# Mutating a nanobody against a single-stranded DNA-binding protein

A phenylalanine, set in a strand with glutamates close by, marks this site on the target, a single-stranded DNA-binding protein from Bacillota. The binder is a nanobody (VHH).

Target sequence: MENNHVELKGTLTRNIEVSKSQKGNSFTKFTLKCLRDDQGTRFDYVGCIAFSEIAEELEKVGTSNTKFKIIGNLQTSSYKKDDQKIYSMNVVVESFELSNE

Starting binder: EVQLVESGGGLVQPGGSLRLSCAASGFWFSYYSMSWVRQAPGKGLEWIGRIDNDGRTDYNPSLKSLVTISRDNSKNTLYLQMNSLRAEDTATYYCARVLAFYRGGSTYHVYPGYWGQGTTVTVSS

Modelled complex:
Amino acid sequence: MENNHVELKGTLTRNIEVSKSQKGNSFTKFTLKCLRDDQGTRFDYVGCIAFSEIAEELEKVGTSNTKFKIIGNLQTSSYKKDDQKIYSMNVVVESFELSNE
Amino acid sequence: EVQLVESGGGLVQPGGSLRLSCAASGFWFSYYSMSWVRQAPGKGLEWIGRIDNDGRTDYNPSLKSLVTISRDNSKNTLYLQMNSLRAEDTATYYCARVLAFYRGGSTYHVYPGYWGQGTTVTVSS
């Protein structure tokens, strides 16, 4: 997306698990462990979500410590807890790639 | 809207060469991995190769010596160079934007998300 573009490289912290929405659509939420510095001592744990075909393809190969290149965009979402609105931000996956190397 | 328009197909003699183009619009071309796929008459889809947003390529091993994929991000254009063409290369050639790309053992898995209408290459005397 022109105005909202994210490229990440990192590793999965857990195996990909696909869930179904209320409408029956596949989705998965996962965390990508991204290196923050060149010396491998700091990490960012980035929340990601994928839908439909992308989620299903991720489940086929996404095991803990699998390395991905993710292209996506940042989106916010909200939900209510105890009459308070809670906001979160995730990378919505548009495409992914990995190598068995 | 995402649009991919292939061109450059036509009739070519065996042993000839051909360069196909794919004009991309409706998205930031330079951000995404792109792929070429072909379908011979009466056959299934055959993956040719892909090129990522950094220009790195991977090819179907059976076609690797015959094809070269390149991109010009300044022109939003994907290219397929084909050499030493044979009758078995007769097919409709499609440009695609990749949703998923990964390797499983000795095979490549490519899930294209958006497709062009294709351009037809006929290799015949």

Numbering runs sequentially along each chain, not by an antibody scheme. All structures and binding effects here are computed, and only experiments could confirm them. Each mutant is compared with the parent sequence, the best design so far, which changes only when a mutation improves on it.

## W28R

Binder W28, in CDR1, rests against target M1 and E2. Is W28R worth synthesizing for tighter binding?

Probably not, as predicted binding looks unchanged. Arginine gives up M1 but adds a salt bridge to E2, and the two effects may cancel.

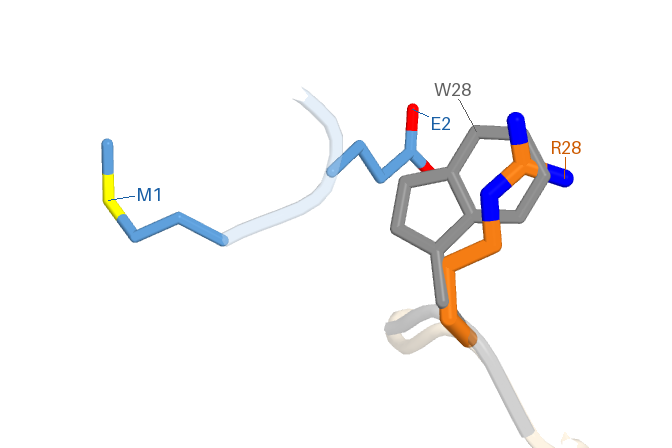
W28R beside target M1 and E2, with the old side chain gray, the new one orange and target residues blue. Throughout, dashed lines are the polar contacts of just the one model drawn; the discussion ignores those that don't recur across predictions.

## A100L

Binder A100, in CDR3, sits against target E57 and F96. What does A100L do to affinity?

It lowers predicted affinity, leaving the binder without a reliable placement. The space between the target's helix and strand is probably too tight for leucine.

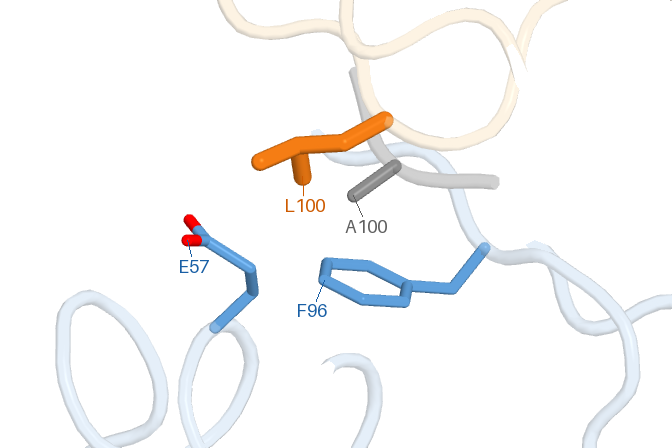
A100L with target E57 and F96.

## R103G

Binder R103, in CDR3, only grazes target L98 and N100. Is the R103G mutant a stronger binder than the parent sequence?

No, it is predicted to be equivalent. Glycine still brushes L98, and the long arginine side chain apparently contributes little.

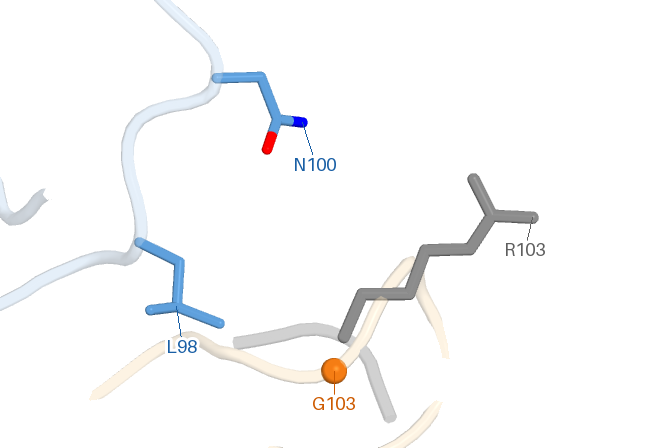
R103G with target L98 and N100.

## R50D

Binder R50, in CDR2, forms a salt bridge with target E97. Does R50D make the binder less sticky?

Yes, it is predicted to be far less sticky, and no dependable bound arrangement emerges. Aspartate likely turns attraction into repulsion, especially as binder D52 already places negative charge near E97.

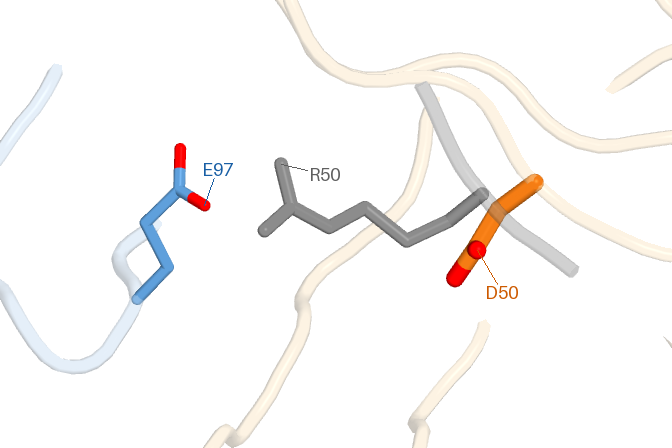
R50D with target E97.

## L99W

Binder L99, in CDR3, touches target I54 and shares a backbone hydrogen bond with F96. Is L99W worth making for a tighter grip?

Probably not, since computed binding is about the same. Tryptophan keeps both contacts and reaches target E53 and E57. Binder Y102 and Y111 gain interactions with E57, but Y111 loses its packing against E53, as does binder Y32 against target E94. The gains and losses may balance.

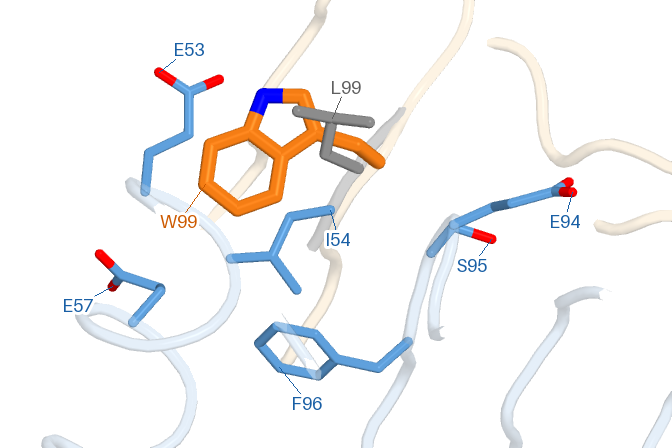
L99W with target E53, I54, E57 and F96 among its neighbors.

## Y102L

Binder Y102, in CDR3, hydrogen-bonds to target E57 and lies against V61 and L98. How does Y102L affect affinity?

Predicted affinity falls, and the binder's position becomes uncertain. Leucine is hydrophobic, but it lacks tyrosine's reach and hydroxyl, which probably let one residue serve both the nonpolar patch and the glutamate.

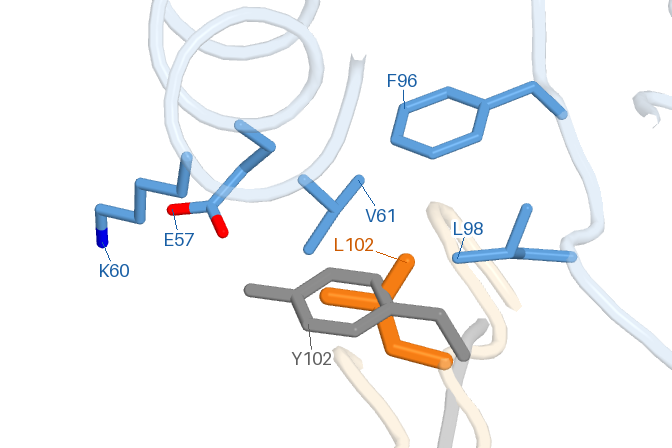
Y102L with target E57, K60, V61, F96 and L98.

## Y111F

Binder Y111, in CDR3, leans on E53 and E57 of the target's helix. Does the Y111F mutant bind more strongly than the parent sequence?

No, the two are modelled as equivalent. Phenylalanine keeps the E57 contact and drops E53, suggesting that the hydroxyl is dispensable.

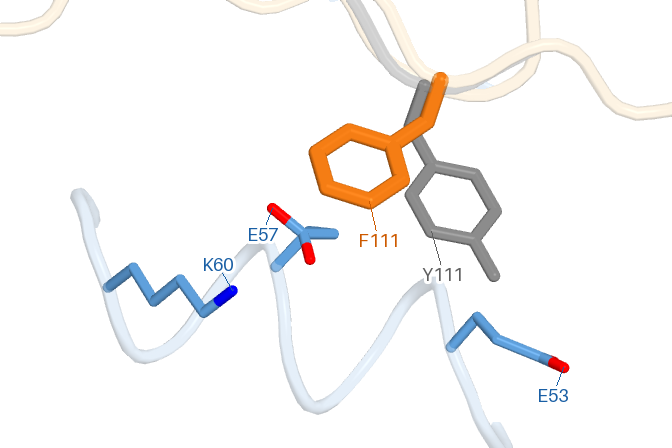
Y111F with target E53, E57 and K60.

## F101M

Binder F101, in CDR3, makes backbone hydrogen bonds with target F96 and L98 while lying over E97. Is the binder less sticky with F101M?

Yes, it is expected to be less sticky, with no well-defined complex. Flexible methionine may support the backbone pairing less well than a flat ring does.

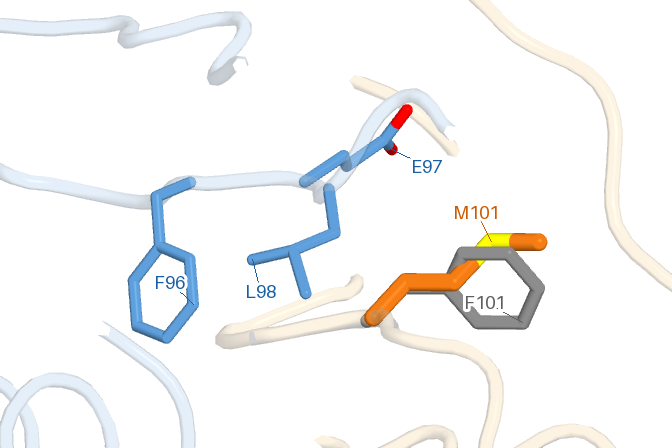
F101M with target F96, E97 and L98.

## Y102R

Binder Y102 spans target E57, V61 and L98. Is Y102R worth synthesizing to tighten binding?

No, it is predicted to bind worse, and its contacts cannot be placed reliably. Arginine could in principle pair with E57, but it probably covers V61 and L98 poorly. Together with Y102L, this suggests that the position needs both a ring and a polar tip.

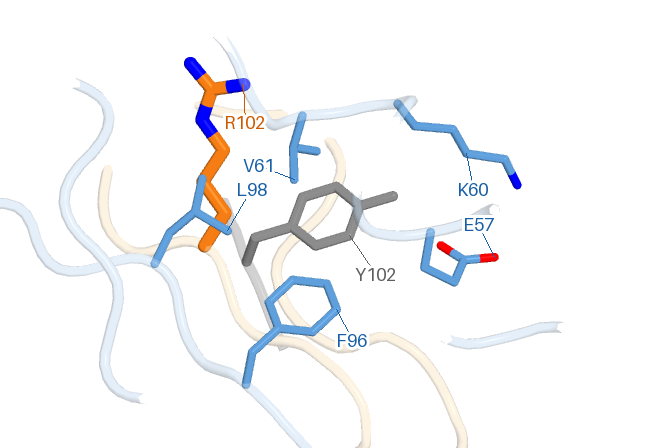
Y102R with target E57, K60, V61, F96 and L98.

## F101K

Binder F101 covers target E97, between its backbone bonds to F96 and L98. What happens to affinity with F101K?

Computed affinity drops, and no convincing binding geometry remains. A positive charge near E97 looks attractive, but lysine, like methionine, may lack the shape to steady this stretch.

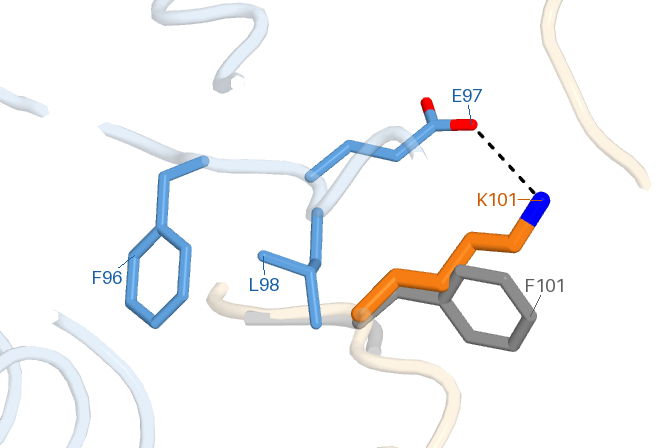
F101K with target F96, E97 and L98.

## Y31T

Binder Y31, in CDR1, contacts target H5. Is the Y31T mutant stronger than the parent sequence?

No, predicted binding is equivalent. Threonine still touches H5, and adds a hydrogen bond to it and a backbone hydrogen bond with target K69. Binder W28 and Y32 exchange some contacts, and binder D52 loses its salt bridge to K69, so the rearrangement seems an even trade.

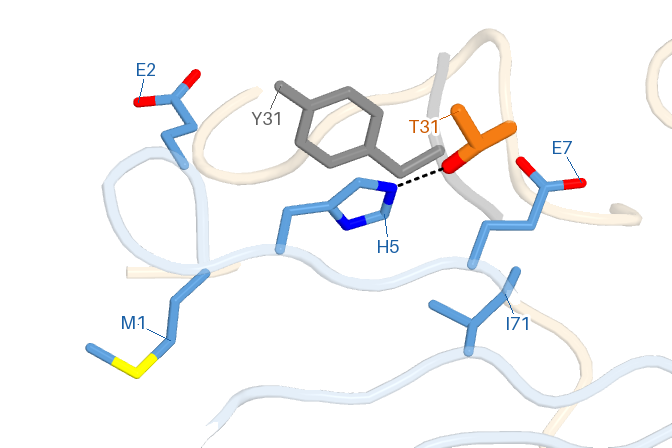
Y31T with target M1, E2, H5, E7 and I71.

## L99F

Binder L99 meets target I54 and bonds to the backbone of F96. Would L99F be worth making for tighter binding?

No, it is predicted to bind worse and has no trustworthy placement. Size alone cannot be the reason, because the larger tryptophan is tolerated. The contacts leave this difference unexplained.

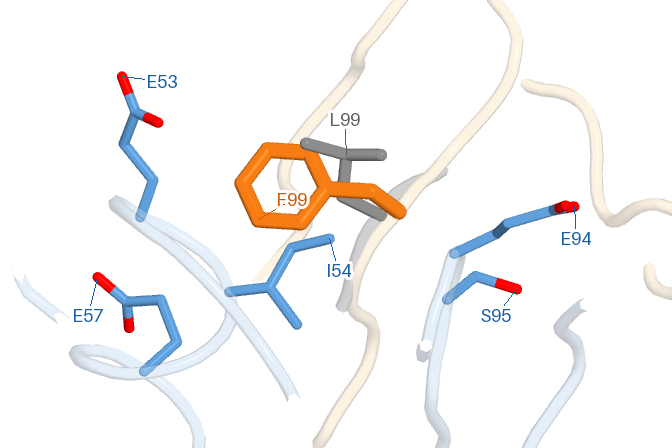
L99F with target E53, I54, E57, E94 and S95.

## F101I

Binder F101 runs alongside target F96, E97 and L98. What does F101I do to affinity?

It lowers predicted affinity and leaves the bound structure in doubt. With methionine, lysine and isoleucine all falling short, the aromatic ring seems to matter beyond simple hydrophobicity.

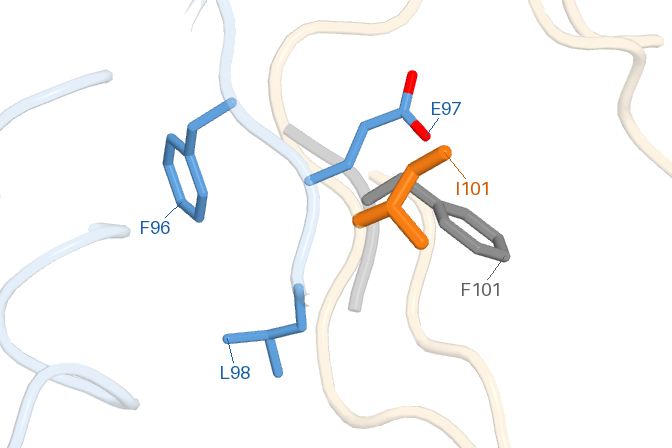
F101I with target F96, E97 and L98.

## R56F

Binder R56, in CDR2, lies near the like-charged target K9. Does R56F give a stronger binder than the parent sequence?

No, it is computed to be equivalent. Phenylalanine makes no lasting target contact. Any relief from repulsion may be offset elsewhere, as binder D54 loses its salt bridge to target K69 and binder W28 and Y32 lose some packing.

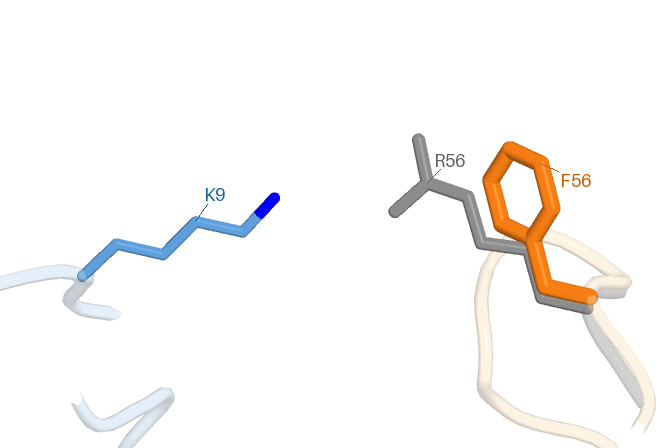
R56F with target K9.

## Y111L

Binder Y111 rests on target E53 and E57. Is the Y111L mutant a stronger binder than the parent sequence?

Yes, it is predicted to be stronger, and it becomes the parent sequence. Leucine keeps both contacts, while binder Y102 now also packs against E57. A smaller side chain may fit the glutamates' nonpolar stems better. The added Y102 contact is unlikely to be the whole reason, since L99W also produces it.

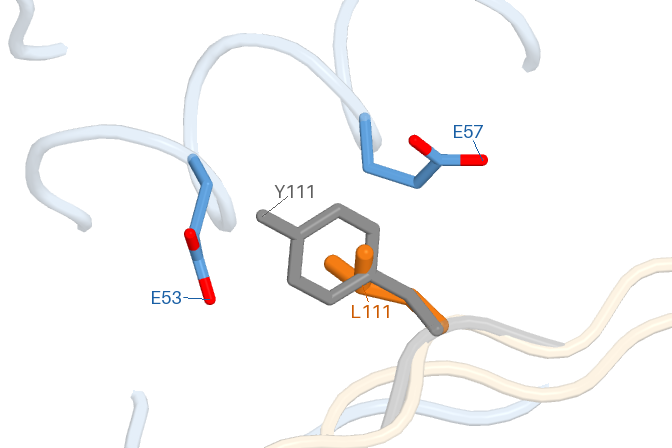
Y111L with target E53 and E57.

## G104I

Binder G104, in CDR3, has no consistent contact with the target. Does adding G104I make the binder less sticky?

No, it is predicted to become stickier, so the mutation joins Y111L in the parent sequence. Isoleucine just reaches target V61, and binder A100 picks up packing against target E57, a contact also seen in the starting design. Replacing flexible glycine may steady the loop, since the light touch on V61 explains little.

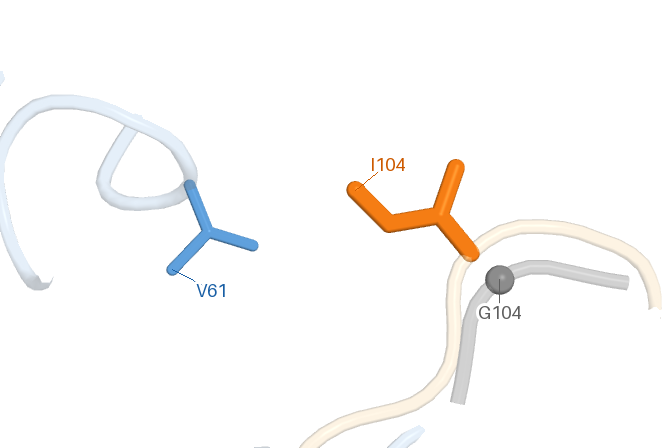
G104I with target V61.

## L111N

Binder L111 now lies against target E53 and E57. Is L111N worth synthesizing for tighter binding?

No, it is expected to bind worse, so leucine stays. Asparagine hydrogen-bonds to both glutamates but packs only against E57, and binder Y102 loses its own packing there. Hydrogen bonds that compete with water may not repay the lost nonpolar contact.

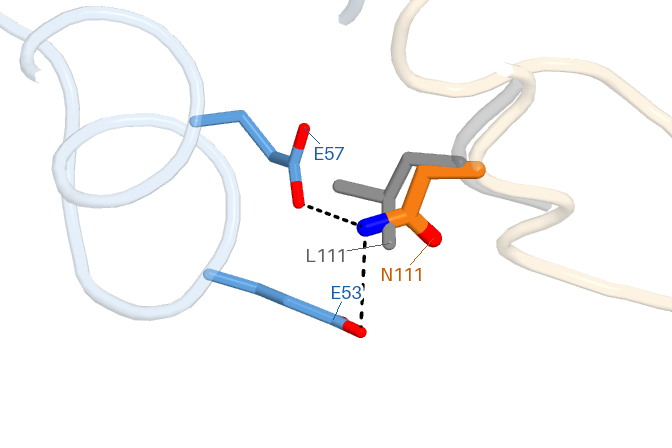
L111N with target E53 and E57.

## P112L

Binder P112, in CDR3, makes no sustained target contact. What does P112L do to affinity?

It raises predicted affinity, and the mutation is kept. Leucine has no steady contact either, but binder L111 gains one with target I54, while binder L99 loses one with target E53. The effect is probably indirect: removing proline's constraint may let the neighboring leucine settle onto the helix.

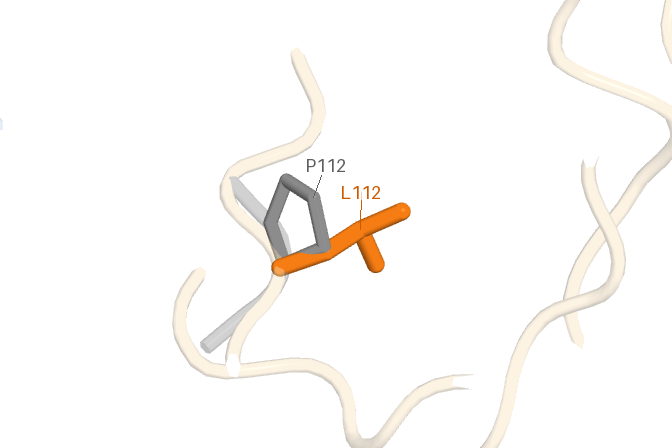
P112L, with no target residue close enough to be drawn.

## Y111L/G104I/P112L

The best design overall combines Y111L/G104I/P112L. It is predicted to bind far better than the starting design, with a confidently modelled interface.

Final binder: EVQLVESGGGLVQPGGSLRLSCAASGFWFSYYSMSWVRQAPGKGLEWIGRIDNDGRTDYNPSLKSLVTISRDNSKNTLYLQMNSLRAEDTATYYCARVLAFYRIGSTYHVLLGYWGQGTTVTVSS

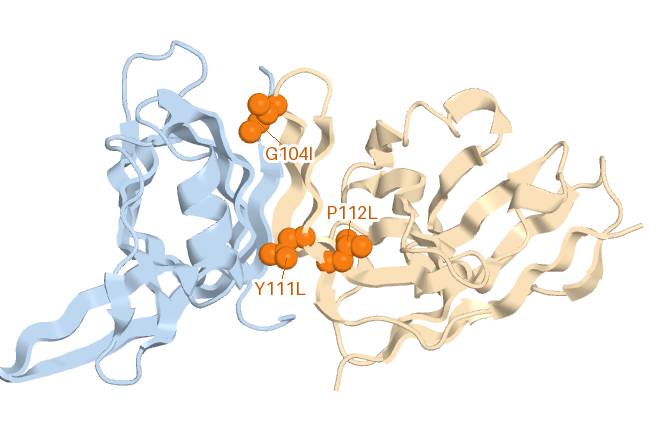
The whole complex, with the target pale blue, the binder pale orange and the Y111L/G104I/P112L side chains as orange spheres.

## What this target wants from a binder

The predictions favor a CDR3 that pairs its backbone with target F96 and L98. On the binder, that means leucine or tryptophan at 99, a small alanine at 100, phenylalanine at 101 and tyrosine at 102. Leucine at 111 suits the target's helix, and isoleucine at 104 and leucine at 112 seem to help by shaping the loop.

They also favor a positive charge at binder position 50, facing target E97. Binder positions 28, 31, 56 and 103 accept the substitutions tried without benefit. The changes to avoid are an acid at 50, phenylalanine at 99, added bulk at 100, nonaromatic residues at 101 or 102, and polar asparagine at 111.